# Side-chain swaps in a minibinder against the copper chaperone PCu(A)C

The target is PCu(A)C, a copper chaperone from Alphaproteobacteria. Its binding site combines methionine-rich strands with neighbouring loops.

Target sequence: MRLHAVPAALLALGLAATSPAHAHDYKAGPLKIGHPWSRATPGGARVAAGYLTVTNTGTEPDRLTGGAIEAAGRGELHTMSMEGGVMKMAPLADGLAIPPGQTVTLAPSGHHLMFLDLTTPLKKGERVKGTLRFERAGTVPVEFAVESLAAKAPETRSEKGPEAHDHGGHDHGH

Starting binder, 76 residues: DNDDNTIIFRLHNLDNGDVVVVIFISLGDGIYDVKVYENGVFYDEFTAKATKEDIMDLVIVIAINYFGPVPVRFEQ

Here is the predicted structure of the unmutated complex.
Amino acid sequence: MRLHAVPAALLALGLAATSPAHAHDYKAGPLKIGHPWSRATPGGARVAAGYLTVTNTGTEPDRLTGGAIEAAGRGELHTMSMEGGVMKMAPLADGLAIPPGQTVTLAPSGHHLMFLDLTTPLKKGERVKGTLRFERAGTVPVEFAVESLAAKAPETRSEKGPEAHDHGGHDHGH
Amino acid sequence: DNDDNTIIFRLHNLDNGDVVVVIFISLGDGIYDVKVYENGVFYDEFTAKATKEDIMDLVIVIAINYFGPVPVRFEQ
């Protein structure tokens, strides 16, 4: 008789469309990739940045060698420092080592991905498709959660949510 | 800061000499109107929420967004 397995596929599709179950973690073999995020950009921006954590739960070293997003022409790894009113950028040409058992963090004031030749602005609240490249684990598809322009961390840990710690958000948080 | 509502930064691309001027105009409640001029020509405008303590961090983000991975001198 008629095939009616299609409803189950539609249900799975609906779940995938509603929201990620929790903060987005990705796995690539022994690598646990935590919370890829970026900042919203103004319309004239030429570059966006990418941030994440990577934990190597395996016994073999790996290395982050790059990344990309669909909205940009290419990605590079850099580190940033501020000295005497000068921002300095240095490429991580050899990538970023991820030793066994360790967690490496990419954050605004340290190591980060640079997404160059940006073709469309990143808007707060969007998720942007991209990839991470690892020497051993290969290319891993991920999404970068786009946070506010001034964000220092993913907003999924914002203290201004309606729960627990916050009187300042109580006007709305209920 | 010597202006009550306005903070201005000049960002000098040390590789090519380009200058971006970023003007923050306070709208109250930690909200700023932000205007960006590239080499004297209006380039962009947007709204940003930030604390006054976070303004320098925001200027750094803007420098990255407009100049990319180059050395930049910040002048206020």

On the target, Met80, Met82, Met87, Met89 and Met114 offer a nonpolar surface. The loop from Thr41 to Arg46 presents backbone groups for hydrogen bonding, while Arg39, Arg46 and Lys152 supply positive charge.

All structures and outcomes here come from computational prediction, with nothing measured at the bench. Each variant alters the current lead, the best binder so far, and is compared with it.

## Aspartate 44 to leucine, methionine 56 to arginine

In binder strand 4, Asp44 hydrogen-bonds to the backbone of target Gly44. Met56, on the binder's helix, grazes target Met82. The modelled interface deteriorates, and both swaps are dropped.

Leu44 rests against target Pro42 but cannot make the side-chain hydrogen bond, and Arg56 finds no steady partner. Either could be responsible.

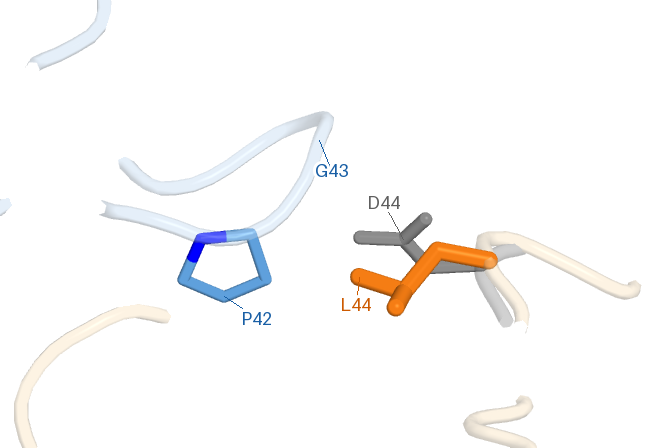
Aspartate 44 to leucine near target Pro42 and Gly43, with the old side chain gray, the new one orange and target residues blue. Throughout, dashed lines are the polar contacts of just the one model drawn; a bond that most other predictions lack is treated as absent in the text.

## Valine 72 to isoleucine

Val72, in binder strand 5, meets target Met87 through both a backbone hydrogen bond and packing. The modelled interface is essentially unchanged, so valine stays.

Isoleucine keeps both contacts, as might be expected of another branched, strand-friendly residue.

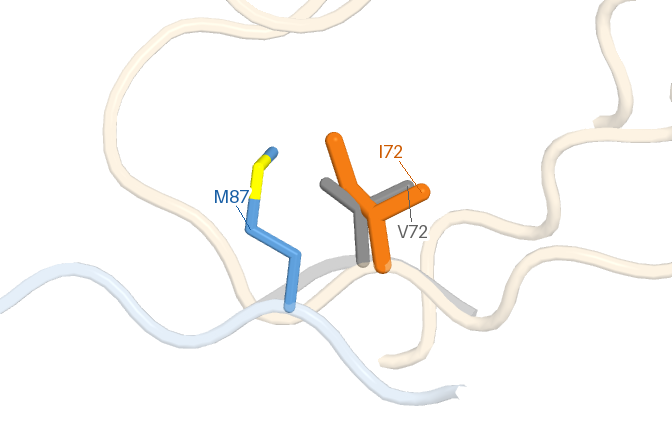
Valine 72 to isoleucine beside target Met87.

## Alanine 63 to lysine, asparagine 65 to aspartate

On the binder's helix, Ala63 brushes target Met87, while Asn65 touches target Ala45 and hydrogen-bonds with the backbone of Arg46 and Val47. The modelled interface deteriorates sharply, and the pair is discarded.

The binder shifts: Lys63 lies against target Met87 and Met89, and Asp65 touches only Pro42. Aspartate lacks asparagine's side-chain hydrogen-bond donor, and lysine brings charge to a nonpolar patch, so both are plausible causes.

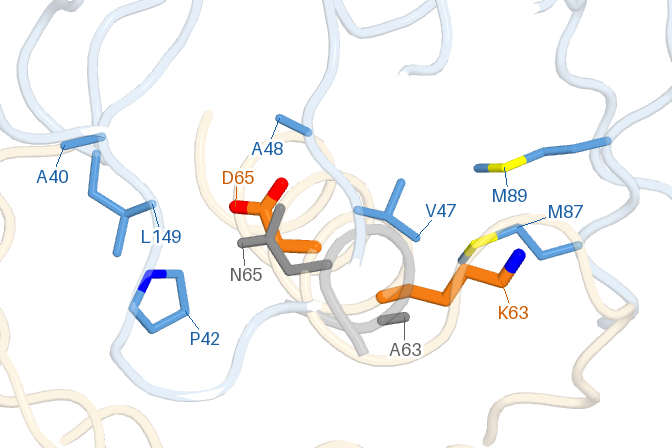
Alanine 63 to lysine and asparagine 65 to aspartate, with target Pro42, Val47, Met87 and Met89.

## Proline 69 to alanine, valine 72 to isoleucine

The binder's loop residue Pro69 nestles among target His78, Met89, Met114 and Leu116, and its Val72 pairs with target Met87. Here the modelled interface deteriorates, leaving the current lead in place.

Ala69 reaches only the two methionines, while Ile72 keeps valine's contacts. Since the isoleucine was neutral alone, losing the proline ring is the likelier cause.

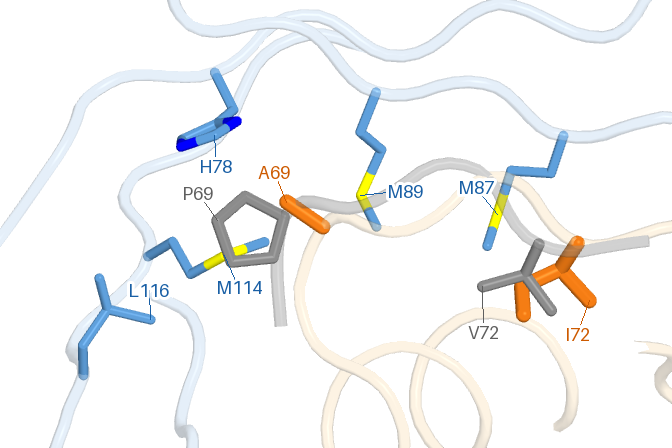
Proline 69 to alanine and valine 72 to isoleucine, with target His78, Met87, Met89, Met114 and Leu116.

## Valine 70 to serine, phenylalanine 74 to isoleucine

Val70, in a binder loop, skims target Met87 and Met89. Phe74, in strand 5, touches target Met82 and Met87 and makes a backbone hydrogen bond with Gly85. The modelled interface improves, and this variant becomes the current lead.

Ser70 remains peripheral, and Ile74 keeps only the backbone bond. Binder Ile60 and Ala63 now settle against target Met87, so reduced bulk may let the helix fit better, though neither swap can be credited alone.

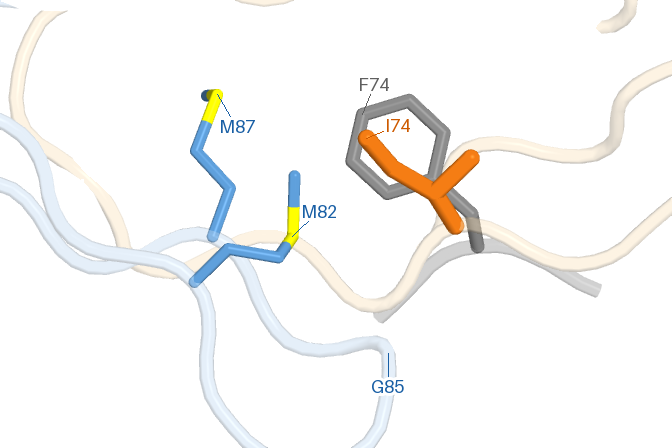
Phenylalanine 74 to isoleucine near target Met82, Gly85 and Met87.

## Aspartate 54 to asparagine, leucine 58 to isoleucine

From the binder's helix, Asp54 forms a salt bridge with target Lys152, and Leu58 touches target Leu149. The modelled interface holds steady, and neither swap is kept.

Asn54 still touches the lysine without pairing charges, and Ile58 meets target Ala150 instead. This salt bridge appears dispensable.

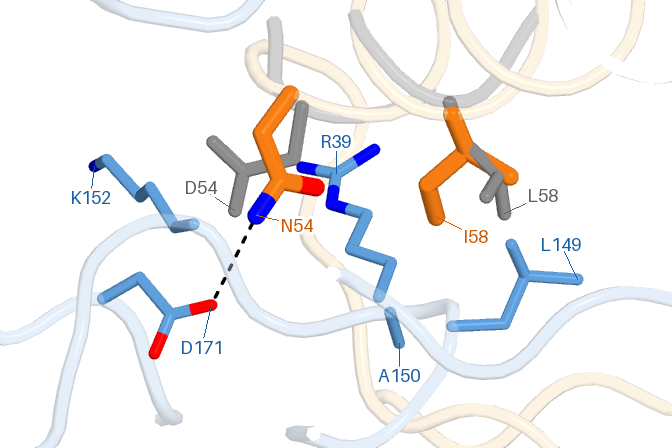
Aspartate 54 to asparagine and leucine 58 to isoleucine, with target Leu149, Ala150 and Lys152.

## Tyrosine 43 to arginine

Tyr43, in binder strand 4, lies against target Gly44. With this swap the modelled interface improves, so arginine is carried forward.

Arg43 contacts target Gly43 instead and forms no salt bridge. That small change does not explain the gain.

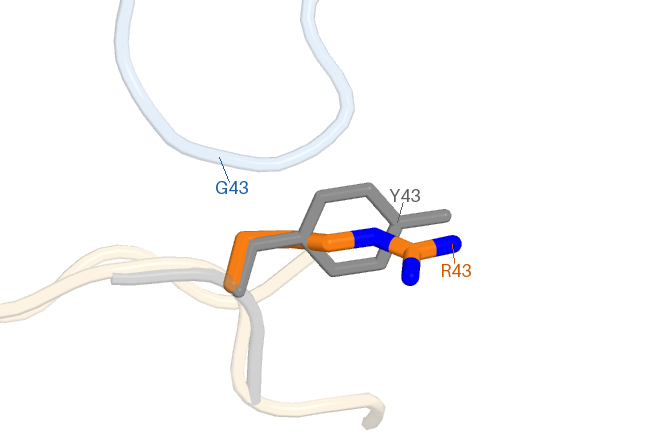
Tyrosine 43 to arginine beside target Gly43.

## Isoleucine 60 to leucine

The binder's helical Ile60 sits against target Met80 and Met87. Little changes in the modelled interface, and isoleucine remains.

Leucine reaches the same methionines, whose flexible side chains can probably accommodate either shape.

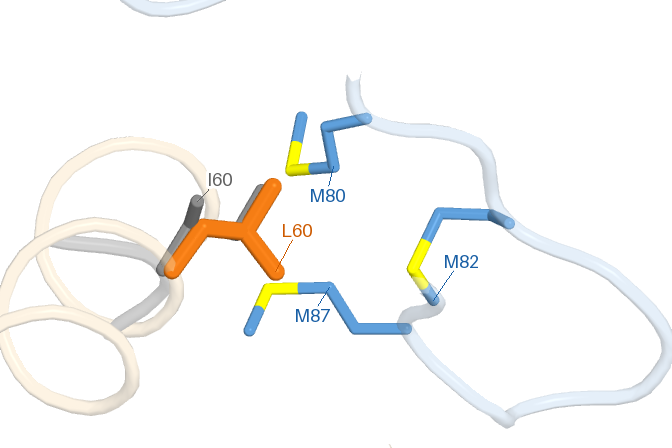
Isoleucine 60 to leucine among target Met80, Met82 and Met87.

## Arginine 43 to methionine

In the current lead, Arg43 on strand 4 touches target Gly43. The modelled interface comes out about level, so arginine stays.

Met43 only grazes target Gly43 and Gly44. Because an uncharged residue does as well, the earlier gain may owe more to removing tyrosine than to adding charge.

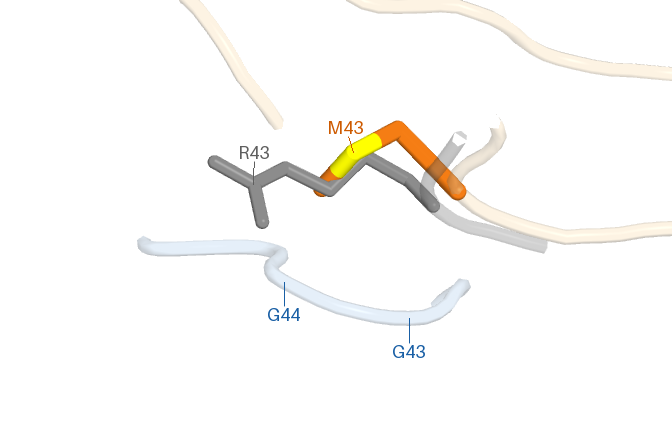
Arginine 43 to methionine near target Gly43 and Gly44.

## Tyrosine 66 to asparagine, proline 71 to tyrosine

Tyr66, on the binder's helix, covers target Pro42, Gly44 and Ala45 and hydrogen-bonds with Gly43 and Arg46. The binder's loop residue Pro71 lightly touches target Val86 and Met87. The modelled interface deteriorates badly, and both swaps are rejected.

Asn66 has no steady contact, while Tyr71 reaches target Lys88. Losing the aromatic ring that lay across the glycine-rich loop seems the likeliest cause, although the swaps are not tested separately.

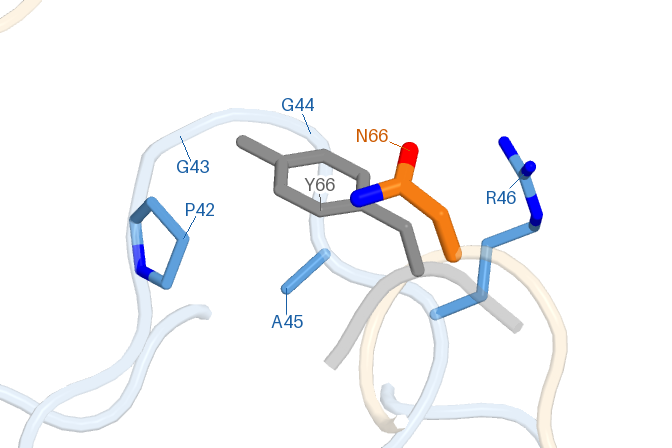
Tyrosine 66 to asparagine beside the target loop from Pro42 to Arg46.

## Valine 36 to isoleucine, aspartate 57 to glutamate

Val36, in binder strand 3, has no steady target contact, and Asp57 on the helix scarcely reaches target Arg39. The modelled interface improves, and both swaps join the current lead.

Ile36 now touches target Pro42, while Glu57 forms a salt bridge with target Arg39 and rests on Pro108. Each side chain gains one carbon, which probably closes a gap, but their separate contributions are unknown.

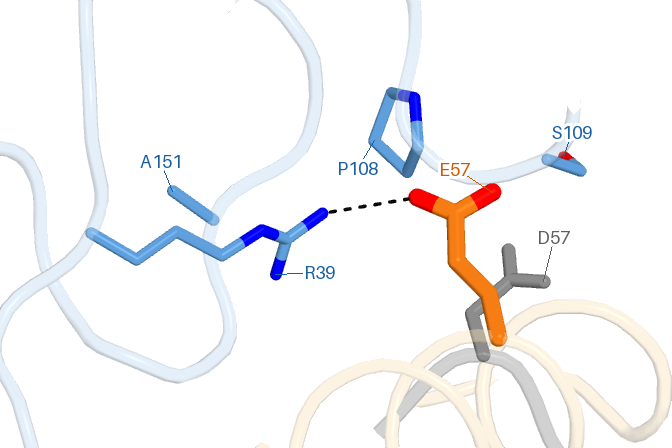
Aspartate 57 to glutamate near target Arg39 and Pro108.

## Phenylalanine 46 to leucine

Phe46, in binder strand 4, leans on target Leu149. The swap leaves the modelled interface much as it was and is not adopted.

Leu46 keeps that contact, and binder Leu58 picks up target Ala150. An aromatic ring seems unnecessary here.

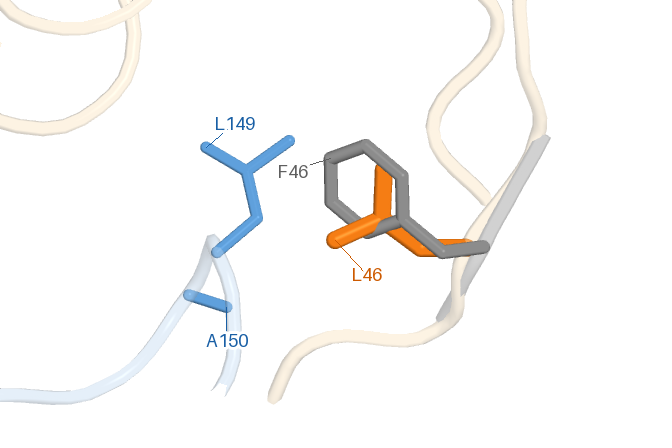
Phenylalanine 46 to leucine near target Leu149 and Ala150.

## Glycine 68 to leucine

Gly68, in a binder loop, makes only glancing contact with target Val47, Met89 and Met114. The modelled interface deteriorates, so glycine is retained.

Leu68 presses against both methionines, but binder Pro69 loses its contact with target Met114. Leucine may compete with the proline or strain a turn suited to glycine.

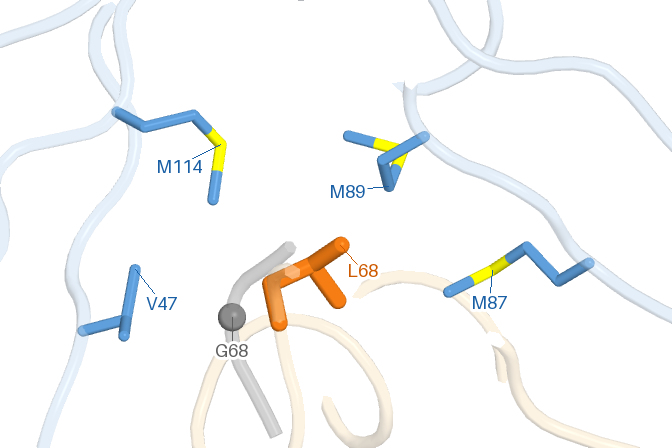
Glycine 68 to leucine among target Val47, Met87, Met89 and Met114.

## Leucine 14 to alanine, alanine 63 to leucine

The binder's loop residue Leu14 touches target Val86, and its helical Ala63 touches target Met87. No clear change appears in the modelled interface, and the current lead stands.

Ala14 loses its contact. Leu63 stays on Met87, while binder Val72 stops packing there and Ile60 leaves target Met82. The added bulk may merely redistribute packing, or the swaps may offset each other.

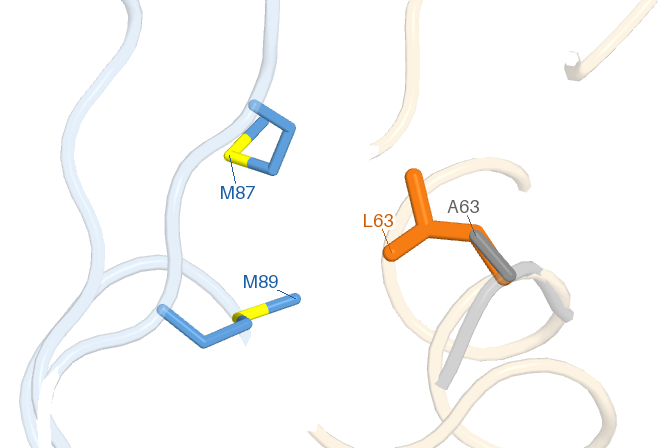
Alanine 63 to leucine near target Met87 and Met89.

## Asparagine 16 to aspartate, aspartate 44 to glutamate

Asn16, in a binder loop, has no steady target partner. Asp44, in strand 4, now touches target Pro42 and hydrogen-bonds to the Gly43 backbone. The modelled interface stays about the same, and neither swap is taken up.

Asp16 remains unengaged, and Glu44 preserves both contacts, suggesting that either acid serves at position 44.

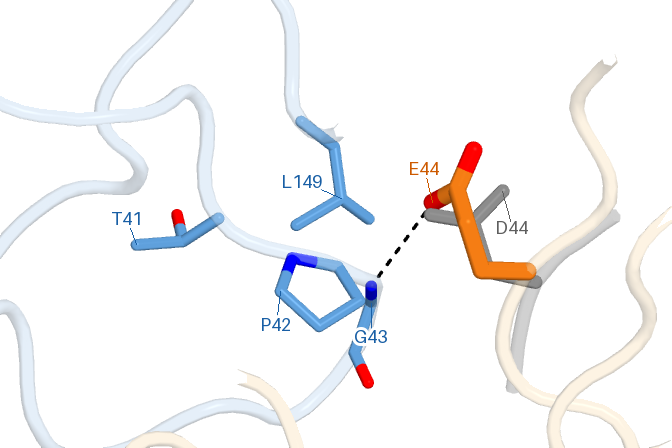
Aspartate 44 to glutamate near target Pro42 and Gly43.

## Glutamate 38 to aspartate

Glu38, in binder strand 3, forms a salt bridge with target Arg46. The modelled interface is largely unaffected, and glutamate stays.

The shorter Asp38 loses the bridge, which therefore seems to contribute little, perhaps because water competes for these charges.

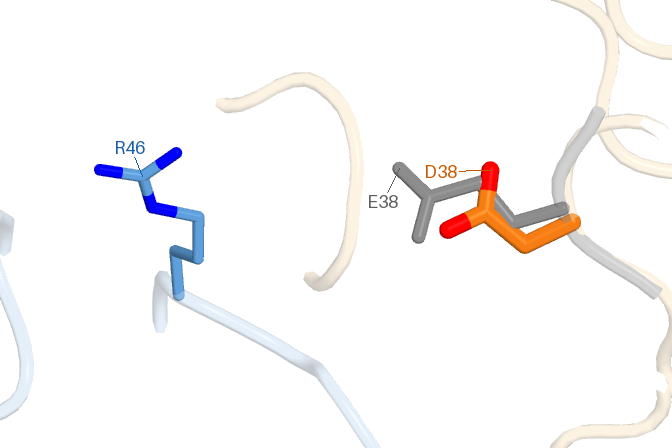
Glutamate 38 to aspartate near target Arg46.

## Isoleucine 74 to threonine

In the current lead, Ile74 on strand 5 touches target Met82 and shares a backbone hydrogen bond with Gly85. The modelled interface neither improves nor deteriorates appreciably, so isoleucine is kept.

Thr74 retains the bond and touches target Met87, although the binder's links to target Arg46 lapse. Backbone pairing may matter more here than side-chain polarity.

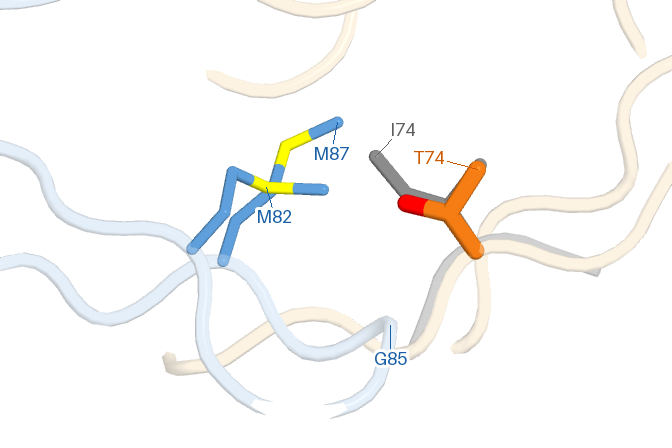
Isoleucine 74 to threonine near target Met82, Gly85 and Met87.

## What this target wants from a binder

The best design combines valine 36 to isoleucine, tyrosine 43 to arginine, aspartate 57 to glutamate, valine 70 to serine and phenylalanine 74 to isoleucine. Its modelled interface is greatly improved over the start and is predicted with confidence.

Final sequence: DNDDNTIIFRLHNLDNGDVVVVIFISLGDGIYDVKIYENGVFRDEFTAKATKEDIMELVIVIAINYFGPSPVRIEQ

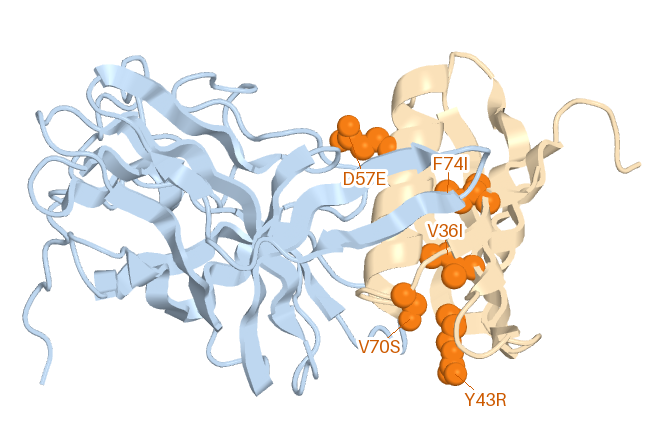
The final complex, with the target pale blue, the binder pale orange and side chains that differ from the start as orange spheres.

The predictions favor nonpolar binder residues on the target's methionines: Ile60, Ala63, Ile64 and Pro69. Alongside, binder positions 72 and 74 pair with the backbone of target Met87 and Gly85, and modest branched side chains suffice.

At the target's glycine-rich loop, they favor keeping binder Asn65 and Tyr66, with an acid at 44 and arginine or methionine rather than tyrosine at 43. Binder Ile36 and Glu57 are favored together, reaching target Pro42 and Arg39, whereas salt bridges to target Arg46 and Lys152 appear optional.

The predictions argue against leucine at binder position 68 and against trimming Pro69. On the evidence of paired swaps, they also disfavor charge at 63 and 65 and the loss of the ring at 66.